Client: The target is a 2Fe-2S ferredoxin-type domain-containing protein from Cytophagales: MFMETRNINFTLVIGQEEFMIQTSRNQYHSLMTLIADRFNLADFGLCSGMGSCGTCDVEMDGESALGCEITVNDSLANTRIVVDKQLISIY

The starting antibody Fv, numbered sequentially along each chain, is: VH: EVQLVESGGGLVQPKGSLKLSCAASGFTFDDSFMNWVRQAPGKGLEWVARIIKIDLTVVTYYADSVKDRFTISRDDSQSMLYLQMNNLKTEDTAMYYCVRTPGGYWGQGTSVTVSS VL: DIQMTQSPASLSASVGETVTITCRASGNANKNVAWFQQKQGKSPQLLVYNANKLQDGVPSRFSGSGSGTQYSLKINSLQPEDFGSYYCQHAVLSSSTFGGGTKLEIK

In silico complex, binder last:
């Protein structure tokens, strides 16, 4: 018997607001998919995880990264993710 | 079908208090952005407050005109949104709408009249 | 907060005409602008969000445009059901502000 379902907590910054995100290791394939599920963002995640269109760009602990290439696993825990996209959810 | 049903409006004297409720159905309430928007008789729309909950974070925002007098809150287990209104003024007289975003879903409103 | 100055306050037009309603923001609204329609005795309904994106189910005769401080809603080929009040909104996480509204009436 093994346990894969541990909660992973990390900080997600959109605009000037910080959110404490909680997820399971296997709930989402990538960080892009998680963000797109929790938030409705303009022009985010349009490239279906191919990484070439720039719609999944994030900043992970101060460094540029592609959200579609970041696996939702223990390495995401306690990181700070910044997304520079507009929220559609407020309309 | 998304439905938002406001209640709790009425006539109240200045400096009085009133608590509005909004019963929500037809969507996943826990991760929704919820708002109160008001409309004074014959006037335009004025946003009042917003509450959002994403995972472990709950954040509230208020229009300057109501800050420190109104409190927005939610009960996710009952799919309810609330607006506690204290120290009411005549300029708070309006129809109050419960609004779910995204998608711009609005309730029918509940009327608040603040008059001596 | 960014204030939205909406014009005109009222507008008379005939079915089949094209009309434009404008909002000027007191600062750069960065396309965080939406447009709503409110028919008499009803709650508002979202038409356009993020300045130029059409909400699902809204007829394509509606369109939004603009950037910076200037935003517009255009209604091509007016239909009888389009008469009512229209509002622009600037919205970010921490605040929302509505324009003063435009009442669109039958000429």
């Amino acid at each position: 018997m093994f346990m894969e379902t541990r909660n992973i907590n990390f900080t997600l910054v959109i605009g000037q607001e910080e959110f404490m995100i909680q997820t399971s290791r296997n709930q989402y394939h990538s960080l892009m998919t998680l963000i797109a599920d929790r938030f409705n963002l303009a022009d985010f995640g349009l490239c279906s995880g191919m990484g070439s269109c720039g719609t999944c760009d994030v900043e992970m602990d101060g460094e540029s990264a592609l959200g579609c290439e970041i696996t939702v696993n223990d390495s995401l825990a306690n990181t700070r993710i910044v997304v520079d996209k507009q929220l559609i959810s407020i309309y | 079908e998304v439905q938002l049903v406001e209640s709790g409006g009425g006539l109240v004297q200045p400096k009085g208090s009133l608590k509005l409720s909004c019963a929500a159905s037809g969507f996943t309430f826990d991760d929704s952005f919820m708002n109160w928007v008001r409309q004074a008789p014959g006037k335009g729309l004025e946003w009042v407050a917003r509450i959002i909950k994403i995972d472990l974070t709950v954040v509230t925002y208020y229009a300057d005109s109501v800050k420190d007098r109104f409190t927005i809150s939610r009960d996710d287990s009952q799919s309810m949104l609330y607006l506690q209104m204290n120290n009411l003024k005549t300029e708070d007289t309006a129809m109050y709408y419960c609004v779910r975003t995204p998608g711009g879903y609005w309730g029918q409103g509940t009327s608040v009249t603040v008059s001596s | 907060d960014i204030q939205m100055t909406q014009s005109p306050a009222s507008l008379s037009a005939s079915v089949g005409e094209t009309v434009t309603i404008t909002c000027r923001a007191s600062g750069n609204a960065n396309k965080n602008v939406a447009w709503f329609q409110q028919k008499q005795g009803k709650s508002p309904q979202l038409l356009v969000y993020n300045a130029n994106k059409l909400q699902d189910g809204v007829p394509s005769r509606f369109s939004g445009s603009g950037s910076g401080t200037q935003y517009s809603l255009k209604i091509n080929s007016l239909q009888p059901e389009d008469f009512g009040s229209y509002y622009c909104q600037h919205a970010v996480l921490s605040s929302s502000t509505f324009g003063g509204g435009t009442k669109l009436e039958i000429k």

Consultant: All structures and binding outcomes here are computer predictions, not measurements.

Client: What do the heavy-chain changes H:Arg50Val and H:Asp55Leu do?

Consultant: Predicted binding is reduced. In the parent, H:Arg50 rests against target Ile90, while H:Asp55 forms a salt bridge with target Arg38 and hydrogen-bonds to the target's Gln22 backbone. Leucine's side chain can do neither, a plausible cause, though the variant has no reliable pose.

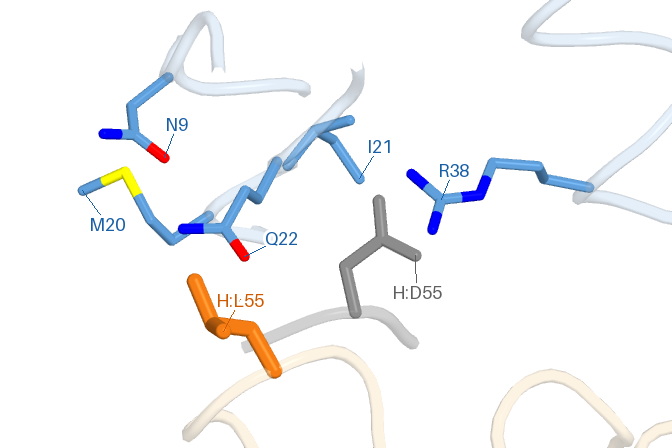
H:Asp55Leu is shown with the old side chain gray, the new one orange, and target residues including Gln22 and Arg38 blue. Here and below, any dashes link polar atoms that lie close in one sampled model; the text counts only contacts that most of the models share.

Client: And H:Val59Ile with the light-chain change L:Ala91Leu?

Consultant: This is a far poorer predicted binder. H:Val59 originally touches target Glu17, and L:Ala91 sits against target Ile90 and Tyr91. Both side chains grow, so crowding is possible, but their new contacts are uncertain.

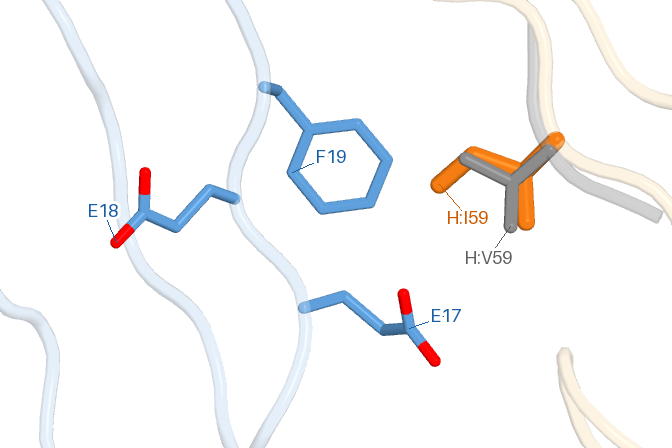
H:Val59Ile appears beside target Glu17, Glu18 and Phe19.

Client: What about H:Phe33Tyr and H:Gly104Ser?

Consultant: Predicted binding is essentially unchanged, so the parent stays. H:Tyr33 keeps target Ile90 and trades contact with target Ser89 for a hydrogen bond to the target's Phe39 backbone. H:Ser104 loses glycine's backbone bond to target Tyr91. Gains and losses may cancel.

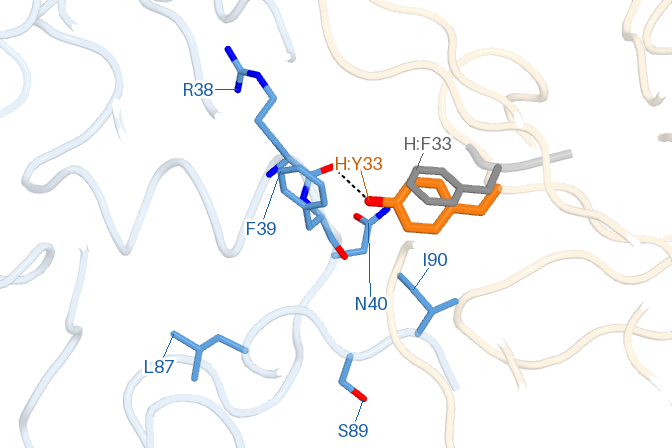
H:Phe33Tyr is shown with target Phe39, Ser89 and Ile90.

Client: How does H:Asp55Tyr with L:Tyr49Val fare?

Consultant: It is predicted to bind much more weakly and cannot be placed reliably. The charge facing target Arg38 disappears, as does the framework ring lying against target Ile88 and Tyr91. Either could matter.

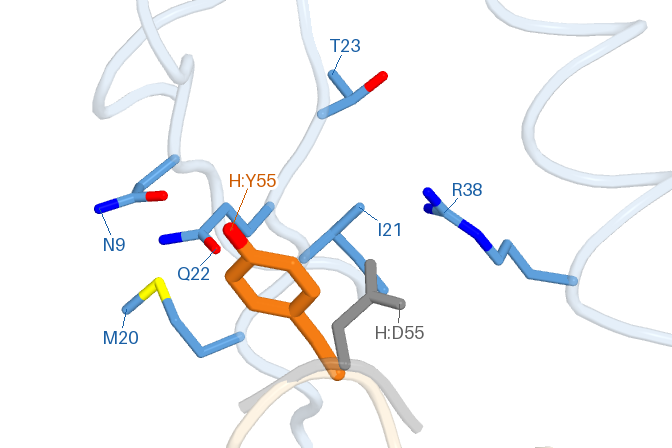
H:Asp55Tyr is overlaid on the parent's pose near target Gln22 and Arg38.

Client: And H:Asp55Val with H:Leu56Thr?

Consultant: Predicted binding drops sharply, leaving no dependable pose. In the parent's CDR-H2, H:Leu56 pairs backbones with target Met20 and lies against target Met20 and Gln22. Two beta-branched replacements might distort that pairing, and valine cannot keep the salt bridge.

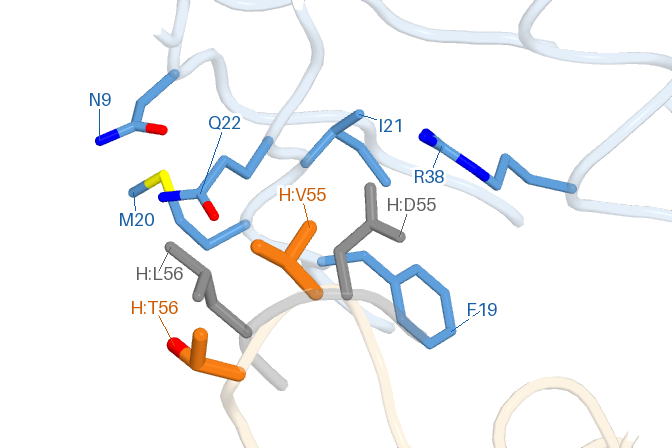
H:Asp55Val and H:Leu56Thr are overlaid near target Met20, Gln22 and Arg38.

Client: What happens with H:Ile52Met and L:Ala34Gln?

Consultant: Predicted binding stays about level, and neither is kept. H:Met52 retains target Phe19 and also reaches target Phe39, while L:Gln34 touches target Tyr91 as alanine does. Other contacts appear, but L:Leu93 loses target Phe19, suggesting rearrangement without net benefit.

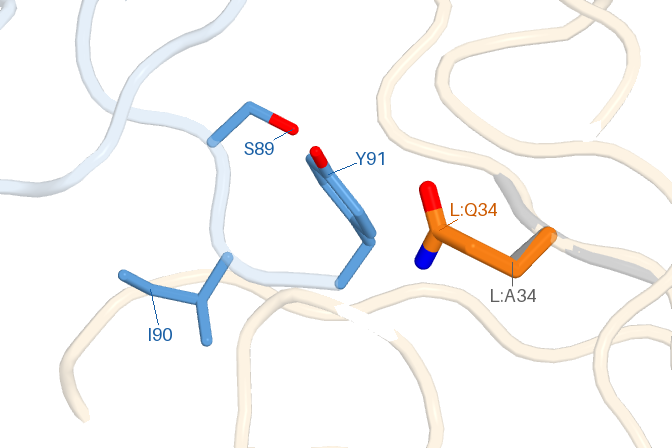
L:Ala34Gln is shown in the variant's pose with target Ser89, Ile90 and Tyr91.

Client: And H:Asp55Ser with L:Ala34Leu?

Consultant: That gives a much poorer predicted binder, of uncertain placement. Serine is polar but lacks the charge that complements target Arg38, and leucine adds branched bulk where alanine meets target Tyr91. This step cannot separate the two.

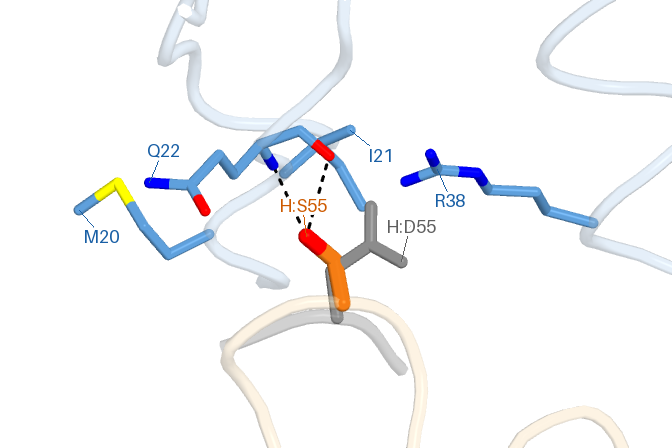
H:Asp55Ser appears with target Ile21, Gln22 and Arg38.

Client: What do H:Ile54Val and H:Thr57Ile do?

Consultant: They greatly reduce predicted binding. H:Ile54 leans on target Phe19 and Phe39, while H:Thr57 touches target Phe19 and hydrogen-bonds to the target's Met20 backbone. Without a trustworthy pose, I can only infer that valine covers less aromatic surface and that threonine's hydroxyl is missed.

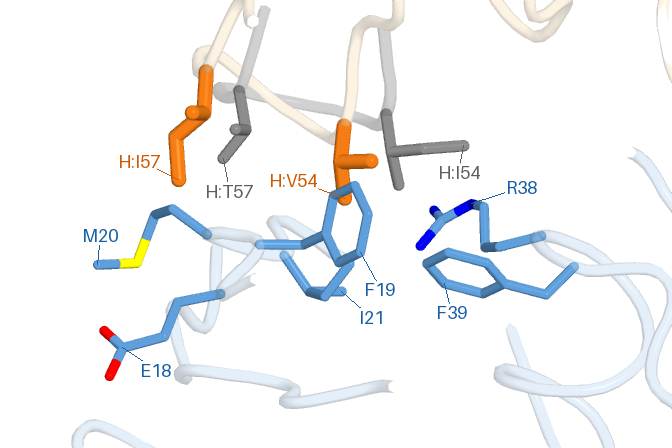
H:Ile54Val and H:Thr57Ile are overlaid near target Phe19, Met20 and Phe39.

Client: How about H:Leu56Tyr and L:Val33Ile?

Consultant: The pair is predicted to bind far more weakly. The parent residues bond through their backbones to target Met20 and Tyr91, respectively. Larger side chains might shift those backbones, although the new geometry is unresolved.

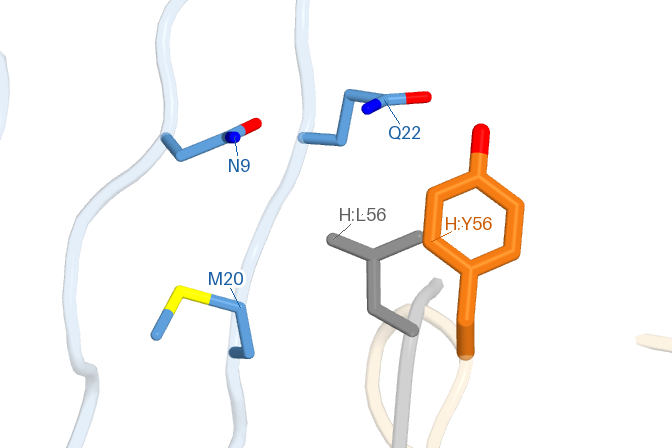
H:Leu56Tyr is overlaid beside target Asn9, Met20 and Gln22.

Client: And H:Ile54Arg with L:Leu93Trp?

Consultant: Predicted binding falls steeply, and no convincing pose emerges. Both original residues contact target Phe19, with L:Leu93 also touching target Leu87. This hydrophobic patch may tolerate the new charge or the bulky indole poorly.

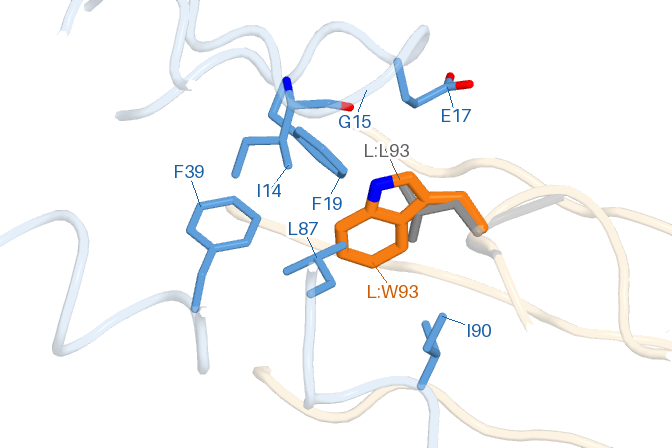
L:Leu93Trp is overlaid among target Ile14, Phe19, Phe39 and Leu87.

Client: What comes of H:Phe33Glu and L:Val92His?

Consultant: The result is a far poorer predicted binder. H:Phe33 lies against target Ser89 and Ile90, and L:Val92 just grazes the latter. Polar replacements probably suit that isoleucine less well, but their positions are unclear.

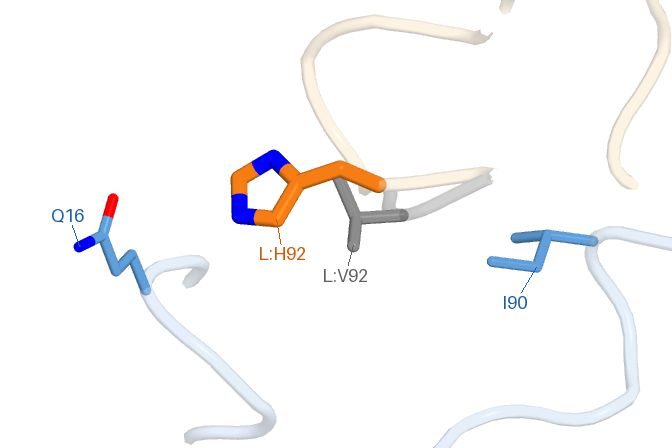
L:Val92His is overlaid near target Gln16 and Ile90.

Client: And H:Arg50Lys with H:Thr57Met?

Consultant: Predicted binding is strongly reduced, with no settled pose. Lysine keeps the charge but may not reproduce arginine's fit against target Ile90. Methionine has no hydroxyl to offer the target's Met20 backbone.

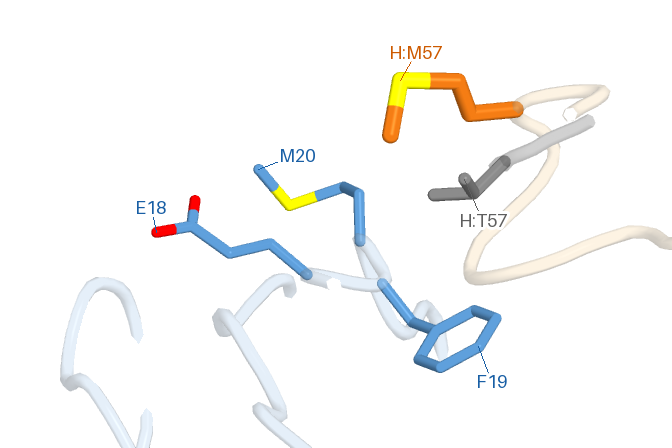
H:Thr57Met is overlaid beside target Glu18, Phe19 and Met20.

Client: What about H:Gly103Val and L:Asn50Glu?

Consultant: This variant is predicted to bind much more weakly. Both parent residues only brush target Tyr91, with L:Asn50 also near target Ala42. These faint contacts do not explain the result, and the variant's pose is uncertain.

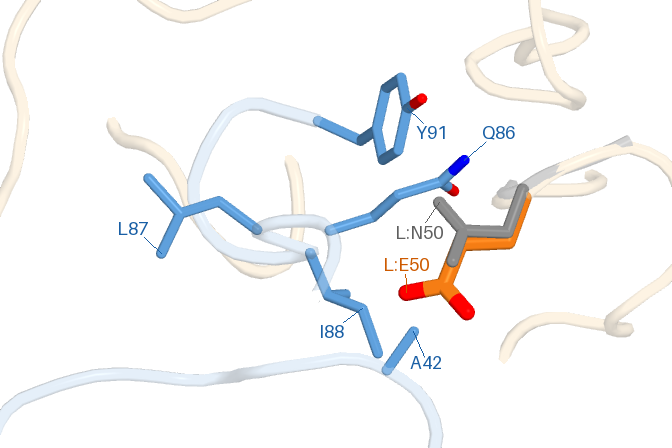
L:Asn50Glu is overlaid near target Ala42, Ile88 and Tyr91.

Client: How do H:Asp31Tyr and L:Tyr49Asn fare?

Consultant: Predicted binding is greatly improved, and this becomes the parent. H:Asp31 has no stable contact, whereas tyrosine lies against target Arg38 and hydrogen-bonds to it. The smaller L:Asn49 gives up target Ile88 but keeps target Tyr91, which L:Gln89 now touches too. H:Phe33 also gains target Phe39. Tyrosine's reach, extra room around target Tyr91, or both may be responsible.

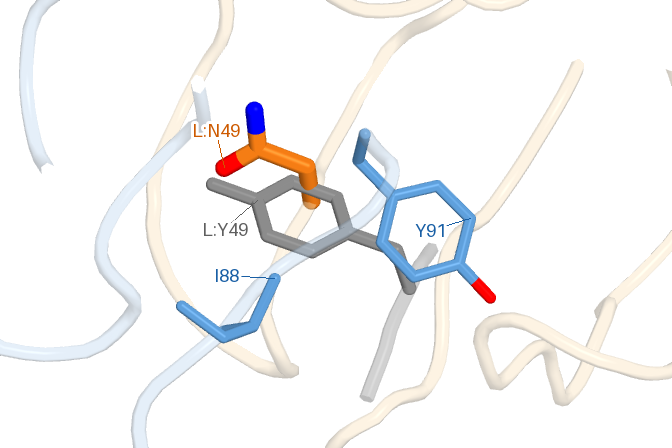
L:Tyr49Asn is shown with target Ile88 and Tyr91.

Client: And H:Pro102Arg with L:Asn32Gln?

Consultant: This is a better predicted binder, and both changes carry forward. In the parent's CDR-H3, H:Pro102 touches target Asn40 and Tyr91; arginine instead lies against target Phe39 and bonds to its backbone. L:Asn32 scarcely reaches target Gln86, while glutamine bonds to the target's Ile88 backbone. Longer polar side chains seem to reach available backbone groups, although H:Thr101 loses a hydrogen bond to target Ile90.

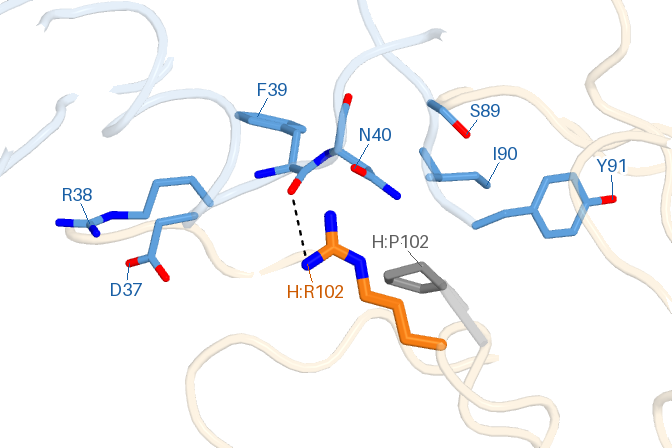
H:Pro102Arg appears with target Phe39, Asn40 and Tyr91.

Client: What do H:Tyr31Leu and L:Ala34Gly do?

Consultant: They make a far poorer predicted binder. Leucine loses tyrosine's contact with target Arg38, and glycine lacks the methyl that meets target Tyr91. Hydrogen bonds from H:Tyr61 to target Glu17 and H:Arg102 to target Phe39 also vanish, suggesting wider loosening.

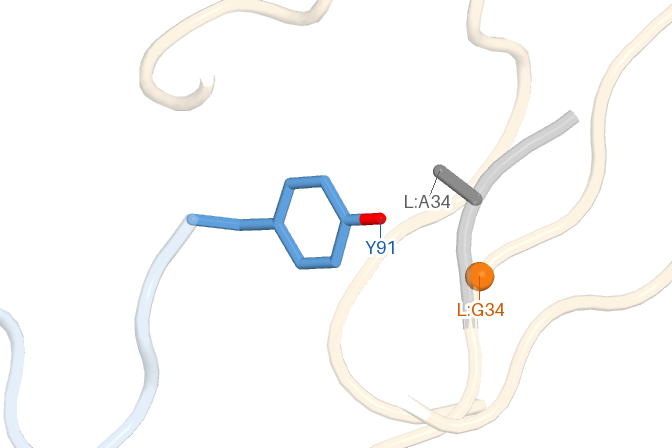
L:Ala34Gly is shown beside target Tyr91.

Client: And H:Thr57Ile with L:Asn49Tyr?

Consultant: Predicted binding is much reduced, with no credible pose. Isoleucine removes the hydroxyl facing target Met20, and tyrosine restores bulk beside target Tyr91. The starting design accommodates that tyrosine, so I suspect H:Thr57Ile, though this step does not isolate it.

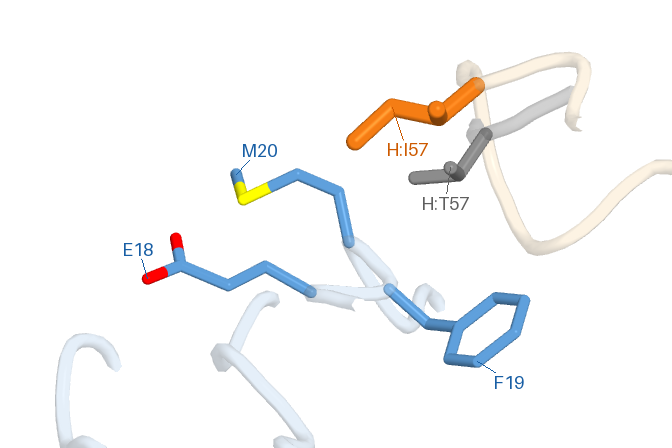
H:Thr57Ile is overlaid near target Glu18, Phe19 and Met20.

Client: Which design is best overall?

Consultant: The one carrying H:Asp31Tyr, H:Pro102Arg, L:Asn32Gln and L:Tyr49Asn. It is predicted to bind far more tightly than the start, with moderate confidence in its interface: VH: EVQLVESGGGLVQPKGSLKLSCAASGFTFDYSFMNWVRQAPGKGLEWVARIIKIDLTVVTYYADSVKDRFTISRDDSQSMLYLQMNNLKTEDTAMYYCVRTRGGYWGQGTSVTVSS VL: DIQMTQSPASLSASVGETVTITCRASGNANKQVAWFQQKQGKSPQLLVNNANKLQDGVPSRFSGSGSGTQYSLKINSLQPEDFGSYYCQHAVLSSSTFGGGTKLEIK

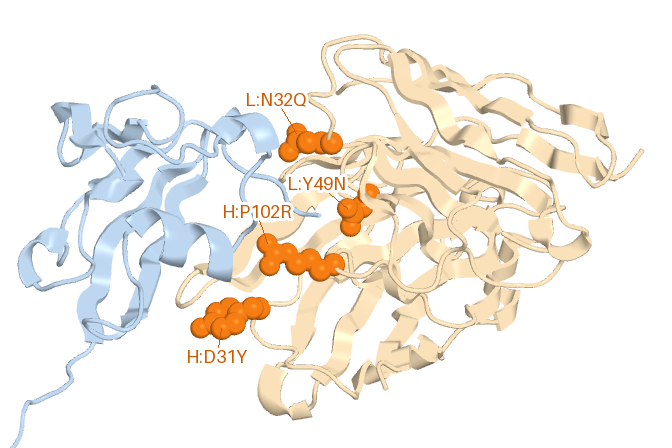
The whole complex shows the target pale blue, the binder pale orange, and side chains differing from the start as orange spheres.

Client: What does this target want from a binder?

Consultant: The predictions favor hydrophobic cover for target Phe19, Phe39 and Ile90, shared among H:Phe33, H:Ile54 and L:Leu93. In CDR-H2, they favor an acidic H:Asp55 facing target Arg38, with the H:Leu56 backbone and H:Thr57 hydroxyl bonding to the target's Met20 backbone. Around target Tyr91, they favor compact L:Ala91 and L:Asn49, while L:Ala34 appears to tolerate glutamine.

They also favor side chains that reach out: aromatic H:Tyr31 to target Arg38, and polar H:Arg102 and L:Gln32 to the target's backbone. Because the changes come in pairs, individual preferences remain inferences. Still, the predictions argue against removing the H:Asp55 charge or H:Thr57 hydroxyl, putting charges in place of H:Phe33 or H:Ile54, and enlarging L:Ala91 or L:Leu93.